Mutating a nanobody against a YcfA family protein

The starting design is a nanobody of 124 residues, modelled with its CDR1, CDR2 and CDR3 loops gathered around a helix of the target, a YcfA family protein. The complexes described here are predictions, and each mutation's effect on binding is estimated from them by computation, with nothing measured.

Target sequence: MPAWKAIKWRELVIFLKEAGFEGPYSGGKHQYLVKGELKLTIPNPHEADISIGLLSKILKQAHISRDEWEKL

Starting nanobody: QVQLQESGGGLVQAGGSLKLSCTASGLIDFIIRMGWFRQIARKKREFVASIHTVRGTTNYLDSVKGRFIISRDDAKNTLYLQMNSLKPEDTAVYYCAALVNAPKSLVLGEADYWGQGTQVTVSS

In silico complex, binder last:
């Protein structure tokens, strides 16, 4: 289960897909995932972890609470 | 596009062991689950084992629990199936499978990509 901490890009994408998002798709300068009409922008892949601060912003935009995230 | 290539099949005596390998290539970053299926001649393909690529959690067909061990090497992008205490009824073509779509379930026989298969024959 994902924890509330820094996470690798691949792990973020896999858990978002399990939360019902589709993708990732390339949108030019960045990538995005889709759930219904919601289009969620994420950073391009890189070796560095996605910080807890950035994760928090992404999950807020995804309408995923901390509780929902930790139950994935 | 994901390509899956199995290896390690062959002929083995009952009670023996084999280790199957499956190497994944292509757009592998988004593979959520990988697994093994088998097809006994003239029967439907059946689920054998699966593993989640991040969590590492596993599922097994009841008849292989305790005898088969699924595992994965992240660095090599290789899935393994260690098959122990083999029985003649384990004789089948074994297929590697991968899921990239979250709603699908390997346990229900749903997969996005399949390998070509490797023959395992267990003689009595």
């Amino acid at each position: 289960m994902p924890a509330w901490k820094a996470i690798k890009w691949r792990e973020l994408v896999i858990f978002l897909k399990e939360a019902g998002f589709e993708g990732p798709y390339s949108g030019g300068k960045h990538q995005y995932l889709v759930k219904g009409e919601l289009k969620l922008t994420i950073p391009n892949p890189h070796e560095a972890d996605i910080s807890i601060g950035l994760l928090s912003k992404i999950l807020k935009q995804a309408h995923i609470s901390r509780d929902e995230w930790e139950k994935l | 596009q994901v390509q899956l290539q199995e290896s390690g099949g062959g002929l083995v005596q009952a009670g023996g062991s084999l280790k199957l390998s499956c190497t994944a290539s292509g757009l592998i970053d988004f593979i959520i689950r990988m697994g093994w299926f088998r097809q006994i001649a003239r029967k439907k393909r059946e689920f054998v084992a699966s593993i989640h690529t991040v969590r590492g959690t596993t599922n097994y067909l009841d008849s292989v629990k305790g005898r088969f061990i699924i595992s994965r090497d992240d660095a090599k992008n290789t899935l393994y199936l260690q098959m122990n205490s083999l029985k003649p009824e384990d004789t089948a073509v074994y297929y590697c499978a991968a899921l990239v779509n979250a709603p699908k379930s390997l346990v229900l026989g749903e997969a996005d990509y399949w390998g070509q298969g490797t023959q395992v024959t267990v003689s009595s």

Residues are numbered sequentially along each chain, without an antibody numbering scheme. The target helix presents W9, R10, E11, V13, I14, F15, K17 and E18, with P24 in a nearby loop. The nanobody's F30, I32 and V54 lie against the nonpolar parts of this surface, while its R33, H52 and R55 converge on target E18. Nanobody D29, I31 and T53 hydrogen-bond to target R10, which also lies near the like charge of framework R72. From CDR3, V100 and A102 reach target K17. Each trial mutates the current lead, the best design so far, and is compared with it.

Trial 1 is V54M in CDR2, where the valine packs against target E11, I14 and F15. The calculation disfavors it, and the starting design remains the lead. The variant has no reliably predicted pose, so its contacts are unknown. A short, branched side chain may fit this patch of helix better than a longer, more flexible one.

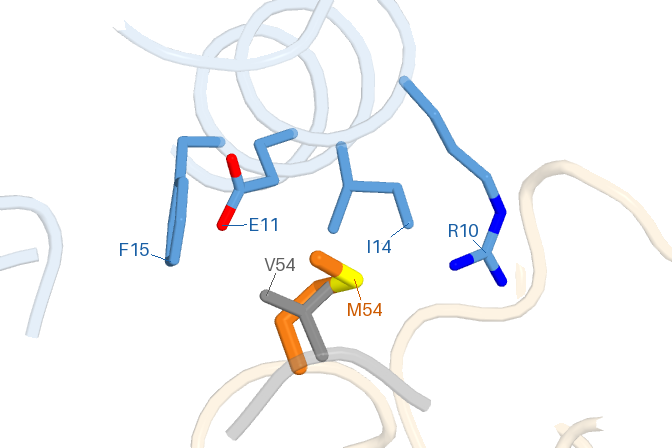
V54M beside target R10, E11, I14 and F15, with the old side chain in gray, the new one in orange and the target's residues in blue. Here and below, any dashes link polar atoms that lie close in one sampled model; some don't hold up in repeat predictions, and the text doesn't count them.

Trial 2 makes V100M in CDR3, at a residue whose backbone hydrogen-bonds to target K17. Predicted binding is essentially unchanged, and the mutation is not kept. Methionine makes the same bond, which probably explains the indifference: a contact made by the main chain can survive a change of side chain.

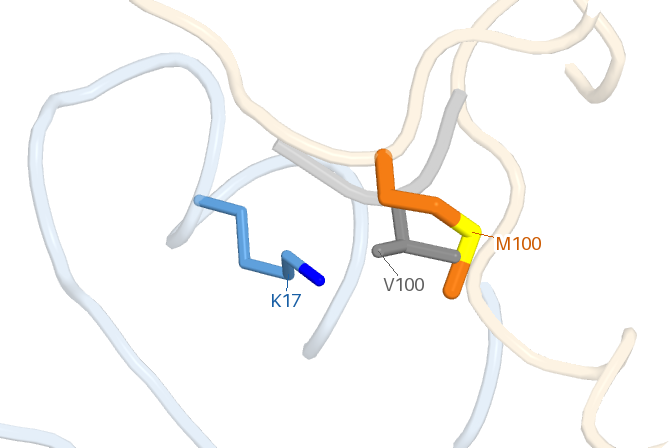
V100M shown with target K17.

Trial 3, F30G, removes a CDR1 ring that rests on target W9, V13 and P24. The variant is expected to be a much stronger binder and becomes the current lead. G30 only grazes target I14, K17, G23 and P24, but its neighbor D29 now packs against W9, while nanobody A102 loses its packing on E18. The ring may have kept the loop from settling against the target, or glycine may allow a backbone shape that other residues resist. A side chain can make plausible contacts and still carry a net cost.

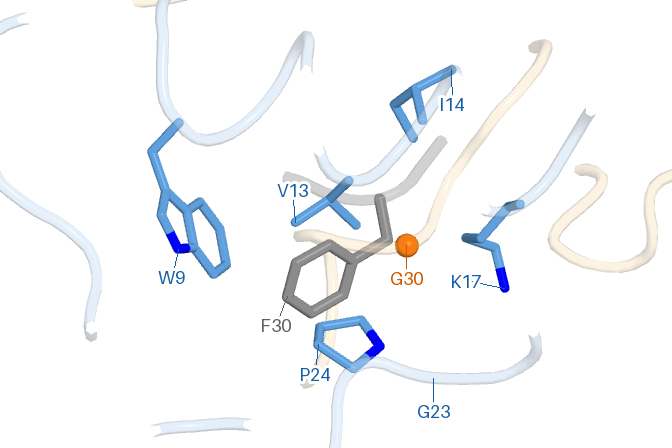
F30G among target W9, V13, I14, K17, G23 and P24.

In trial 4, G30D puts an acidic side chain on that glycine, which lightly touches target I14, K17, G23 and P24. This is strongly disfavored by the calculation and is dropped. No dependable pose emerges. Since phenylalanine and aspartate are so different and both fare worse than glycine, the position may need the space or flexibility that comes with having no side chain.

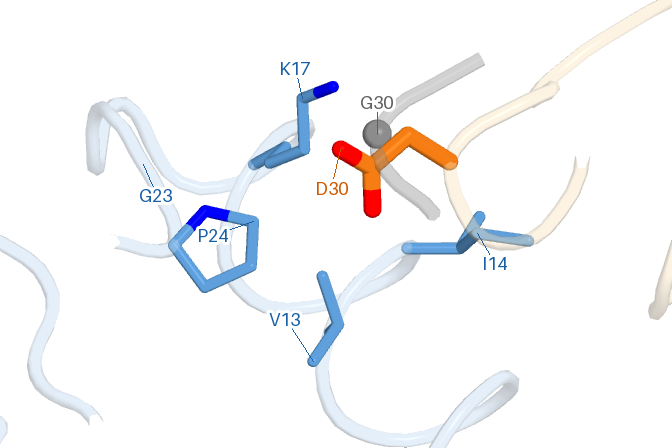
G30D with target V13, I14, K17, G23 and P24.

Trial 5 tests K104Y, at a CDR3 lysine with no persistent contact with the target. The mutation is expected to hurt a great deal, so the lysine stays. The prediction does not settle on a pose, and the lead's contacts offer no explanation. An indirect effect on the shape of CDR3 is one possibility.

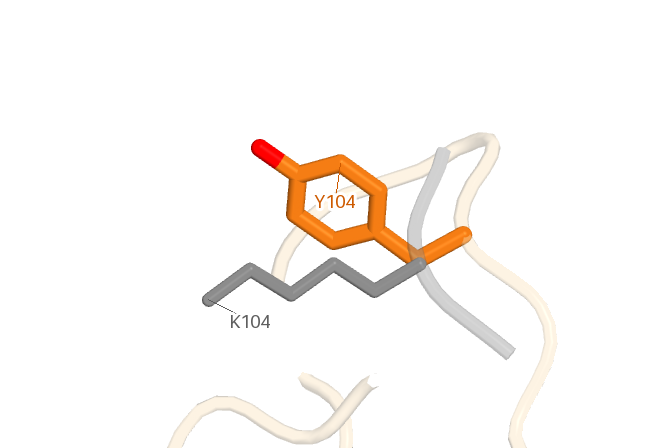
K104Y, with no target residue near enough to be drawn.

Trial 6 is D29W in CDR1. In the lead, the aspartate packs against target W9 and its backbone hydrogen-bonds to R10. A weaker binder is expected, and the lead stands. The tryptophan packs on target W9 and P45, and nanobody D74 gains a salt bridge with R10, but position 29 loses its backbone bond. The large ring may shift the loop enough to outweigh the added contacts.

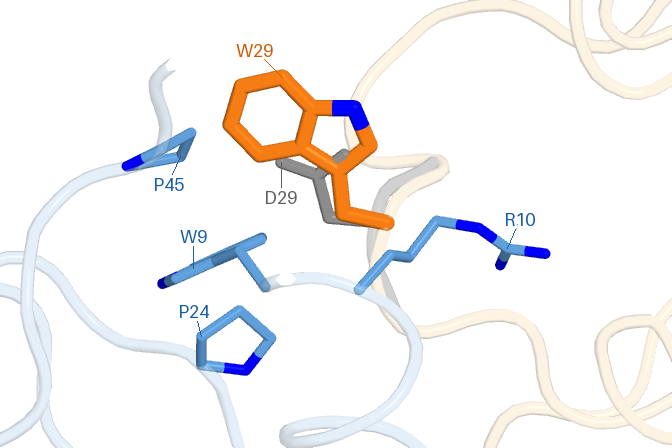
D29W near target W9, R10, P24 and P45.

Trial 7 combines D29W/V54W, replacing the aspartate that meets target W9 and R10 and the valine that sits on E11, I14 and F15. The calculation strongly disfavors the pair, and neither is kept. The complex cannot be modelled with confidence. D29W alone costs less, which suggests that tryptophan at 54 adds to the damage, consistent with the limited room implied by V54M.

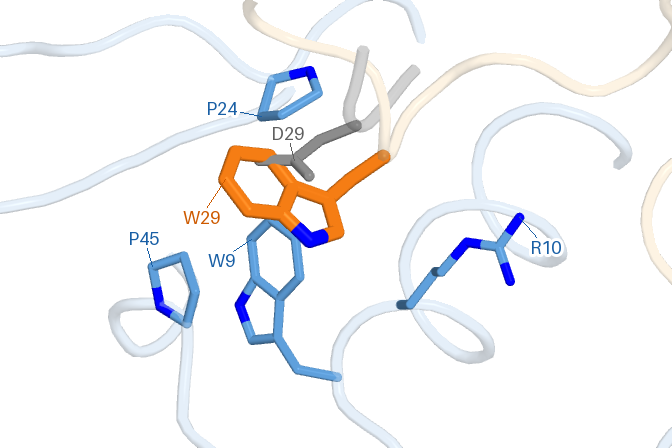
D29W from this pair, with target W9, R10, P24 and P45.

Trial 8, G30F/R33Y, restores the ring at the lightly touching glycine and replaces the CDR1 arginine that forms a salt bridge with target E18. This design is expected to be a much weaker binder and is set aside. F30 returns to target W9, V13 and P24, nanobody D29 loses its packing on W9, and Y33 only brushes E18. The reversal of trial 3 makes the phenylalanine a suspect, but this pair alone cannot separate the two effects.

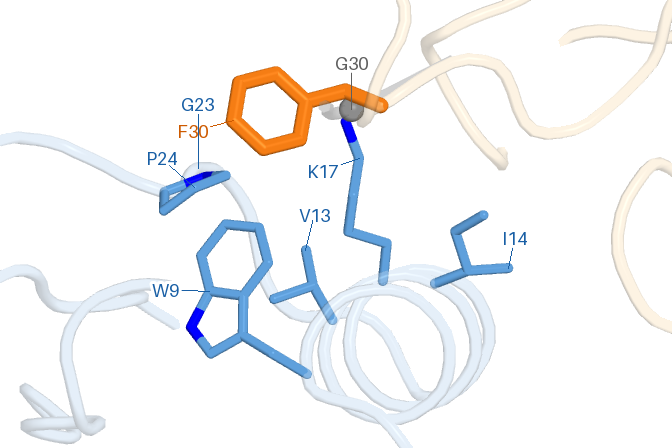
G30F with target W9, V13, I14, K17, G23 and P24.

Trial 9 makes R33F/R55W. Both arginines form salt bridges with target E18, and R55, in CDR2, also packs on F15 and hydrogen-bonds to the backbone of target L72. The pair is expected to hurt badly, leaving the lead as it is. There is no trustworthy pose to inspect. Removing both arginines would leave E18 without a positive partner, a plausible cost, although the added bulk could also matter.

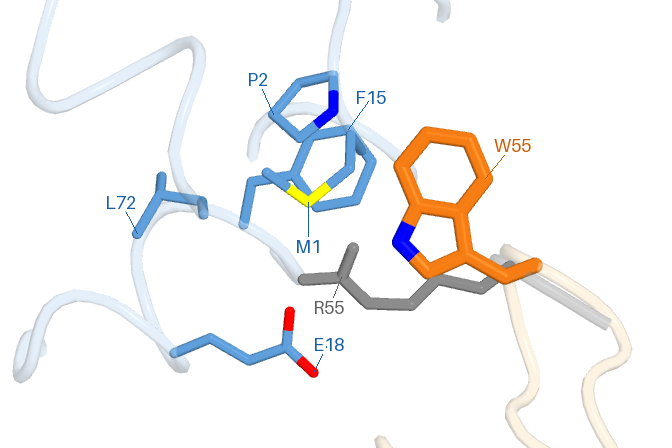
R55W with target M1, P2, F15, E18 and L72.

Trial 10 takes R33Y alone, again replacing an arginine paired with target E18. The calculation favors it, and the current lead becomes F30G/R33Y. The tyrosine makes only slight contact with E18, so no new interaction accounts for the gain. With nanobody H52 and R55 already engaging that glutamate, a second arginine may be redundant or may crowd them. The result also points to G30F as the source of the loss in trial 8.

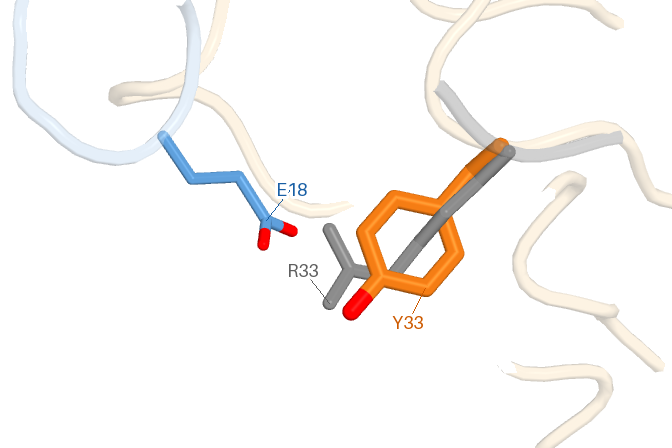
R33Y beside target E18.

Trial 11 turns to the other arginine with R55V, at the residue that contacts target F15, E18 and the backbone of L72. A much weaker binder is expected, so R55 is retained. Valine still packs on F15 but makes neither the salt bridge nor the hydrogen bond. Arginine probably suits this site because its long stem can lie on the ring while its charged tip reaches polar partners. With R33 already gone, this mutation also removes the remaining salt bridge to E18.

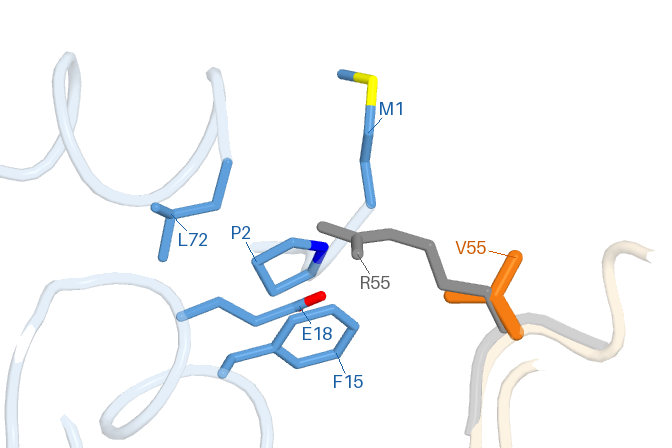
R55V with target M1, P2, F15, E18 and L72.

Trial 12 is G30D/I31T in CDR1. The glycine skims target I14, K17, G23 and P24, and the backbone of I31 hydrogen-bonds to R10. The combination is heavily disfavored by the calculation and goes no further. D30 forms a salt bridge and a backbone hydrogen bond with target K17 and packs on P24, whereas T31 loses the bond to R10 and barely reaches R10 and I14. Those attractive contacts at 30 may come at the price of a distorted loop, though either mutation could contribute to the loss.

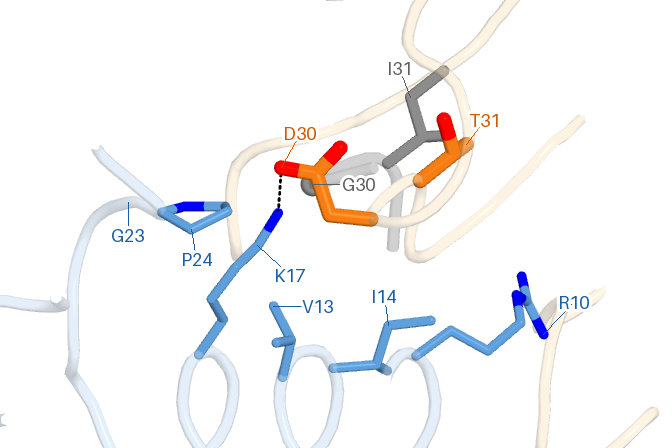
G30D/I31T with target R10, V13, I14, K17, G23 and P24.

Trial 13, D29A/I31S, shrinks two residues whose backbones hydrogen-bond to target R10, with D29 also resting on W9. Together they are expected to hurt considerably, and neither is adopted. A29 packs on target W9, V13 and P24, and S31 lightly touches R10 and I14. Both lose their bonds to R10, although nanobody T53 gains one through its backbone. Changing side chains would not directly remove main-chain bonds, so the loop has probably moved; which mutation is responsible is unresolved.

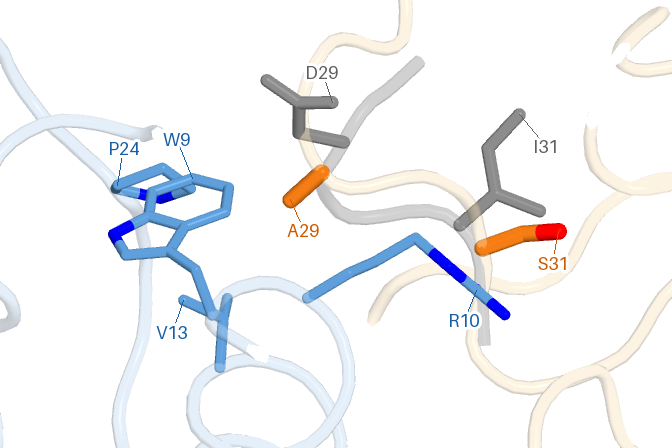
D29A/I31S with target W9, R10, V13 and P24.

Trial 14 pairs G56K in CDR2 with L108G in CDR3, two positions without steady target contacts. The variant is expected to be a stronger binder, making F30G/R33Y/G56K/L108G the current lead. Neither new residue holds a contact with the target, so the contacts do not explain the gain. Altered loop shape or overall charge could be involved, and the credit belongs to the pair.

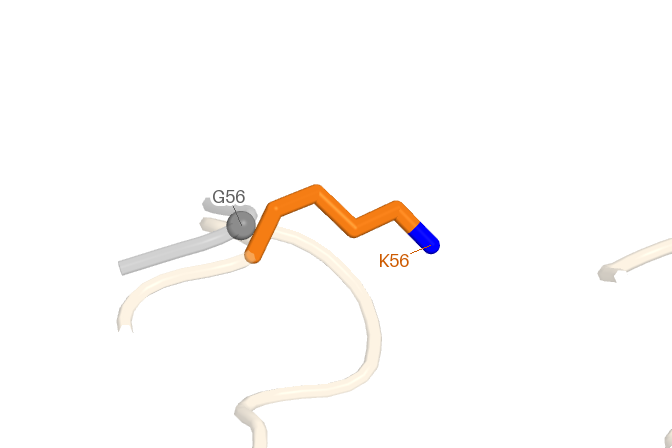
G56K, with no target residue within drawing range.

Trial 15 repeats K104Y on this new lead, where the lysine still has no regular partner on the target. The calculation disfavors it, less severely than in trial 5, and it is left out. The tyrosine makes no lasting contact either. A loss in two backgrounds suggests an indirect role for this position.

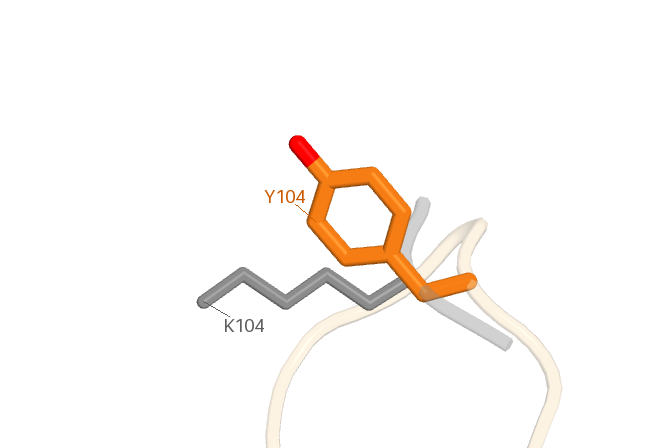
K104Y, again with no target residue close enough to draw.

Trial 16 makes I28T/K104Y, changing a CDR1 isoleucine that just touches target R10 along with the same CDR3 lysine. Weaker binding is expected, and the lead is unchanged. T28 grazes R10 much as isoleucine does, Y104 stays clear of the target, and nanobody I32 loses its packing on E18. K104Y alone gives a similar outcome, so there is little evidence about I28T itself.

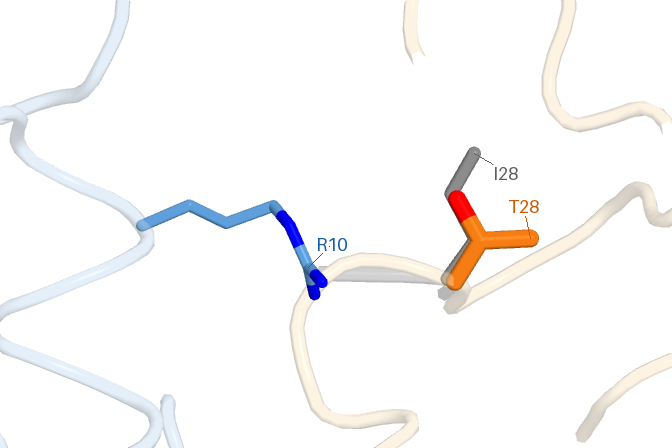
I28T beside target R10.

Trial 17 is D29E/H52T. In this lead D29 packs on target W9, without its earlier bond to R10, while H52 in CDR2 both packs against E18 and hydrogen-bonds to it. The pair is strongly disfavored by the calculation and is discarded. Its pose is too uncertain to interpret. Threonine may be too short to reach E18 as histidine does, and glutamate may fit poorly beside W9, but neither change is tested alone.

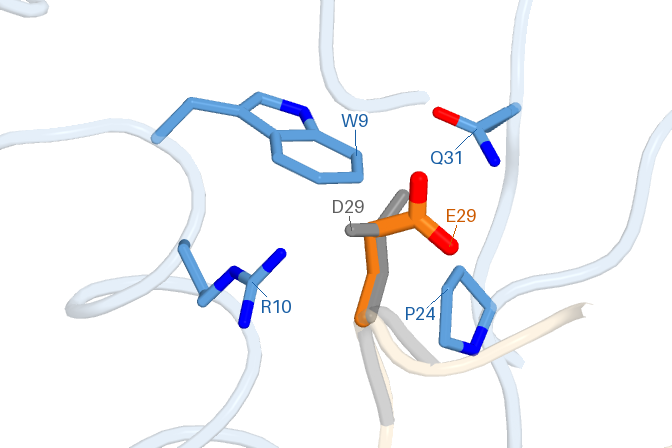
D29E with target W9, R10, P24 and Q31, the variant laid onto the earlier design's pose.

Trial 18 combines G30D/A102G. Both original residues touch the target only lightly, G30 at I14, K17, G23 and P24, and A102 at K17 and E18. The result is expected to be a far weaker binder and is not carried forward. No reliable pose is found. G30D is costly by itself in trial 4 and could account for this, leaving the effect of A102G unknown.

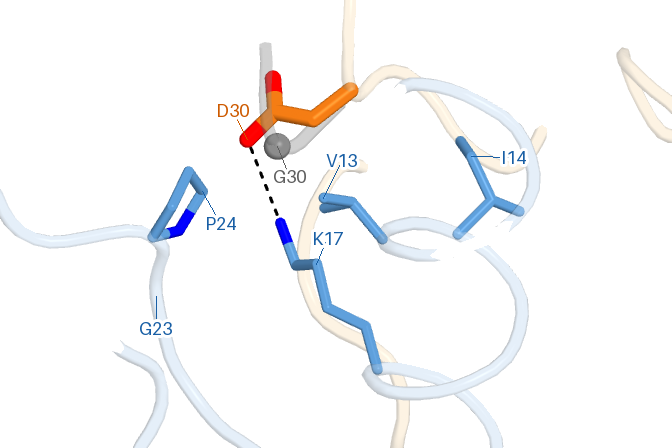
G30D from this pair, with target V13, I14, K17, G23 and P24.

Trial 19, D29K, reverses the charge of the residue lying against target W9. It is expected to hurt greatly, so the aspartate remains. The prediction gives no firm placement for the variant. Lysine could be repelled by nearby target R10, but charge is unlikely to be the whole story, since neutral tryptophan also loses here. Aspartate may have both the size and the charge that this part of the loop needs.

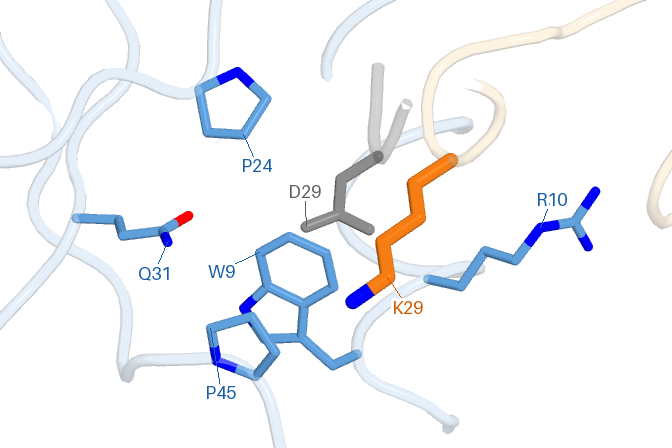
D29K with target W9, R10, P24, Q31 and P45.

The best design overall is the lead from trial 14, carrying F30G/R33Y/G56K/L108G. Its interface is predicted with confidence, and it is expected to be a much stronger binder than the starting design.

Final nanobody: QVQLQESGGGLVQAGGSLKLSCTASGLIDGIIYMGWFRQIARKKREFVASIHTVRKTTNYLDSVKGRFIISRDDAKNTLYLQMNSLKPEDTAVYYCAALVNAPKSLVGGEADYWGQGTQVTVSS

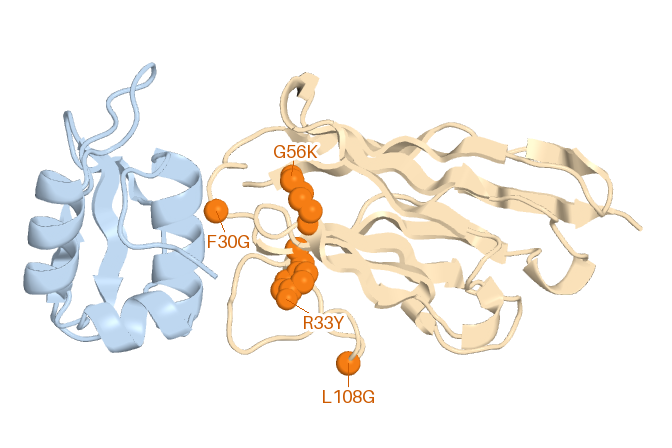
The whole final complex, with the target in pale blue, the nanobody in pale orange and the side chains that differ from the start as orange spheres.

For this target, the predictions favor a close fit along the helix from W9 to E18. Nanobody D29 lies against target W9, I32 covers I14, K17 and E18, and V54 sits on E11, I14 and F15. Aspartate is preferred at 29 and a compact hydrophobic residue at 54, while I32 is never varied. Target E18 is served by a hydrogen bond from nanobody H52 and a salt bridge from R55, whose length also lets it engage target F15 and L72. The evidence for arginine at 55 is direct, whereas H52 is changed only in a pair. Nanobody position 100 binds target K17 through its backbone and accepts either valine or methionine. Framework R72 remains near target R10, a possible repulsion that goes untested.

The predictions also favor glycine at nanobody position 30, tyrosine over arginine at 33, and the G56K/L108G pair, although none of these makes a substantial contact. They argue against phenylalanine or aspartate at 30, tryptophan or lysine at 29, larger side chains at 54, loss of R55, and tyrosine at 104. Small polar replacements for I31 appear only in disfavored pairs and warrant caution. Added contacts alone are a poor guide here, and the favored designs seem to be those that leave CDR1 room to settle while keeping CDR2 anchored on the helix.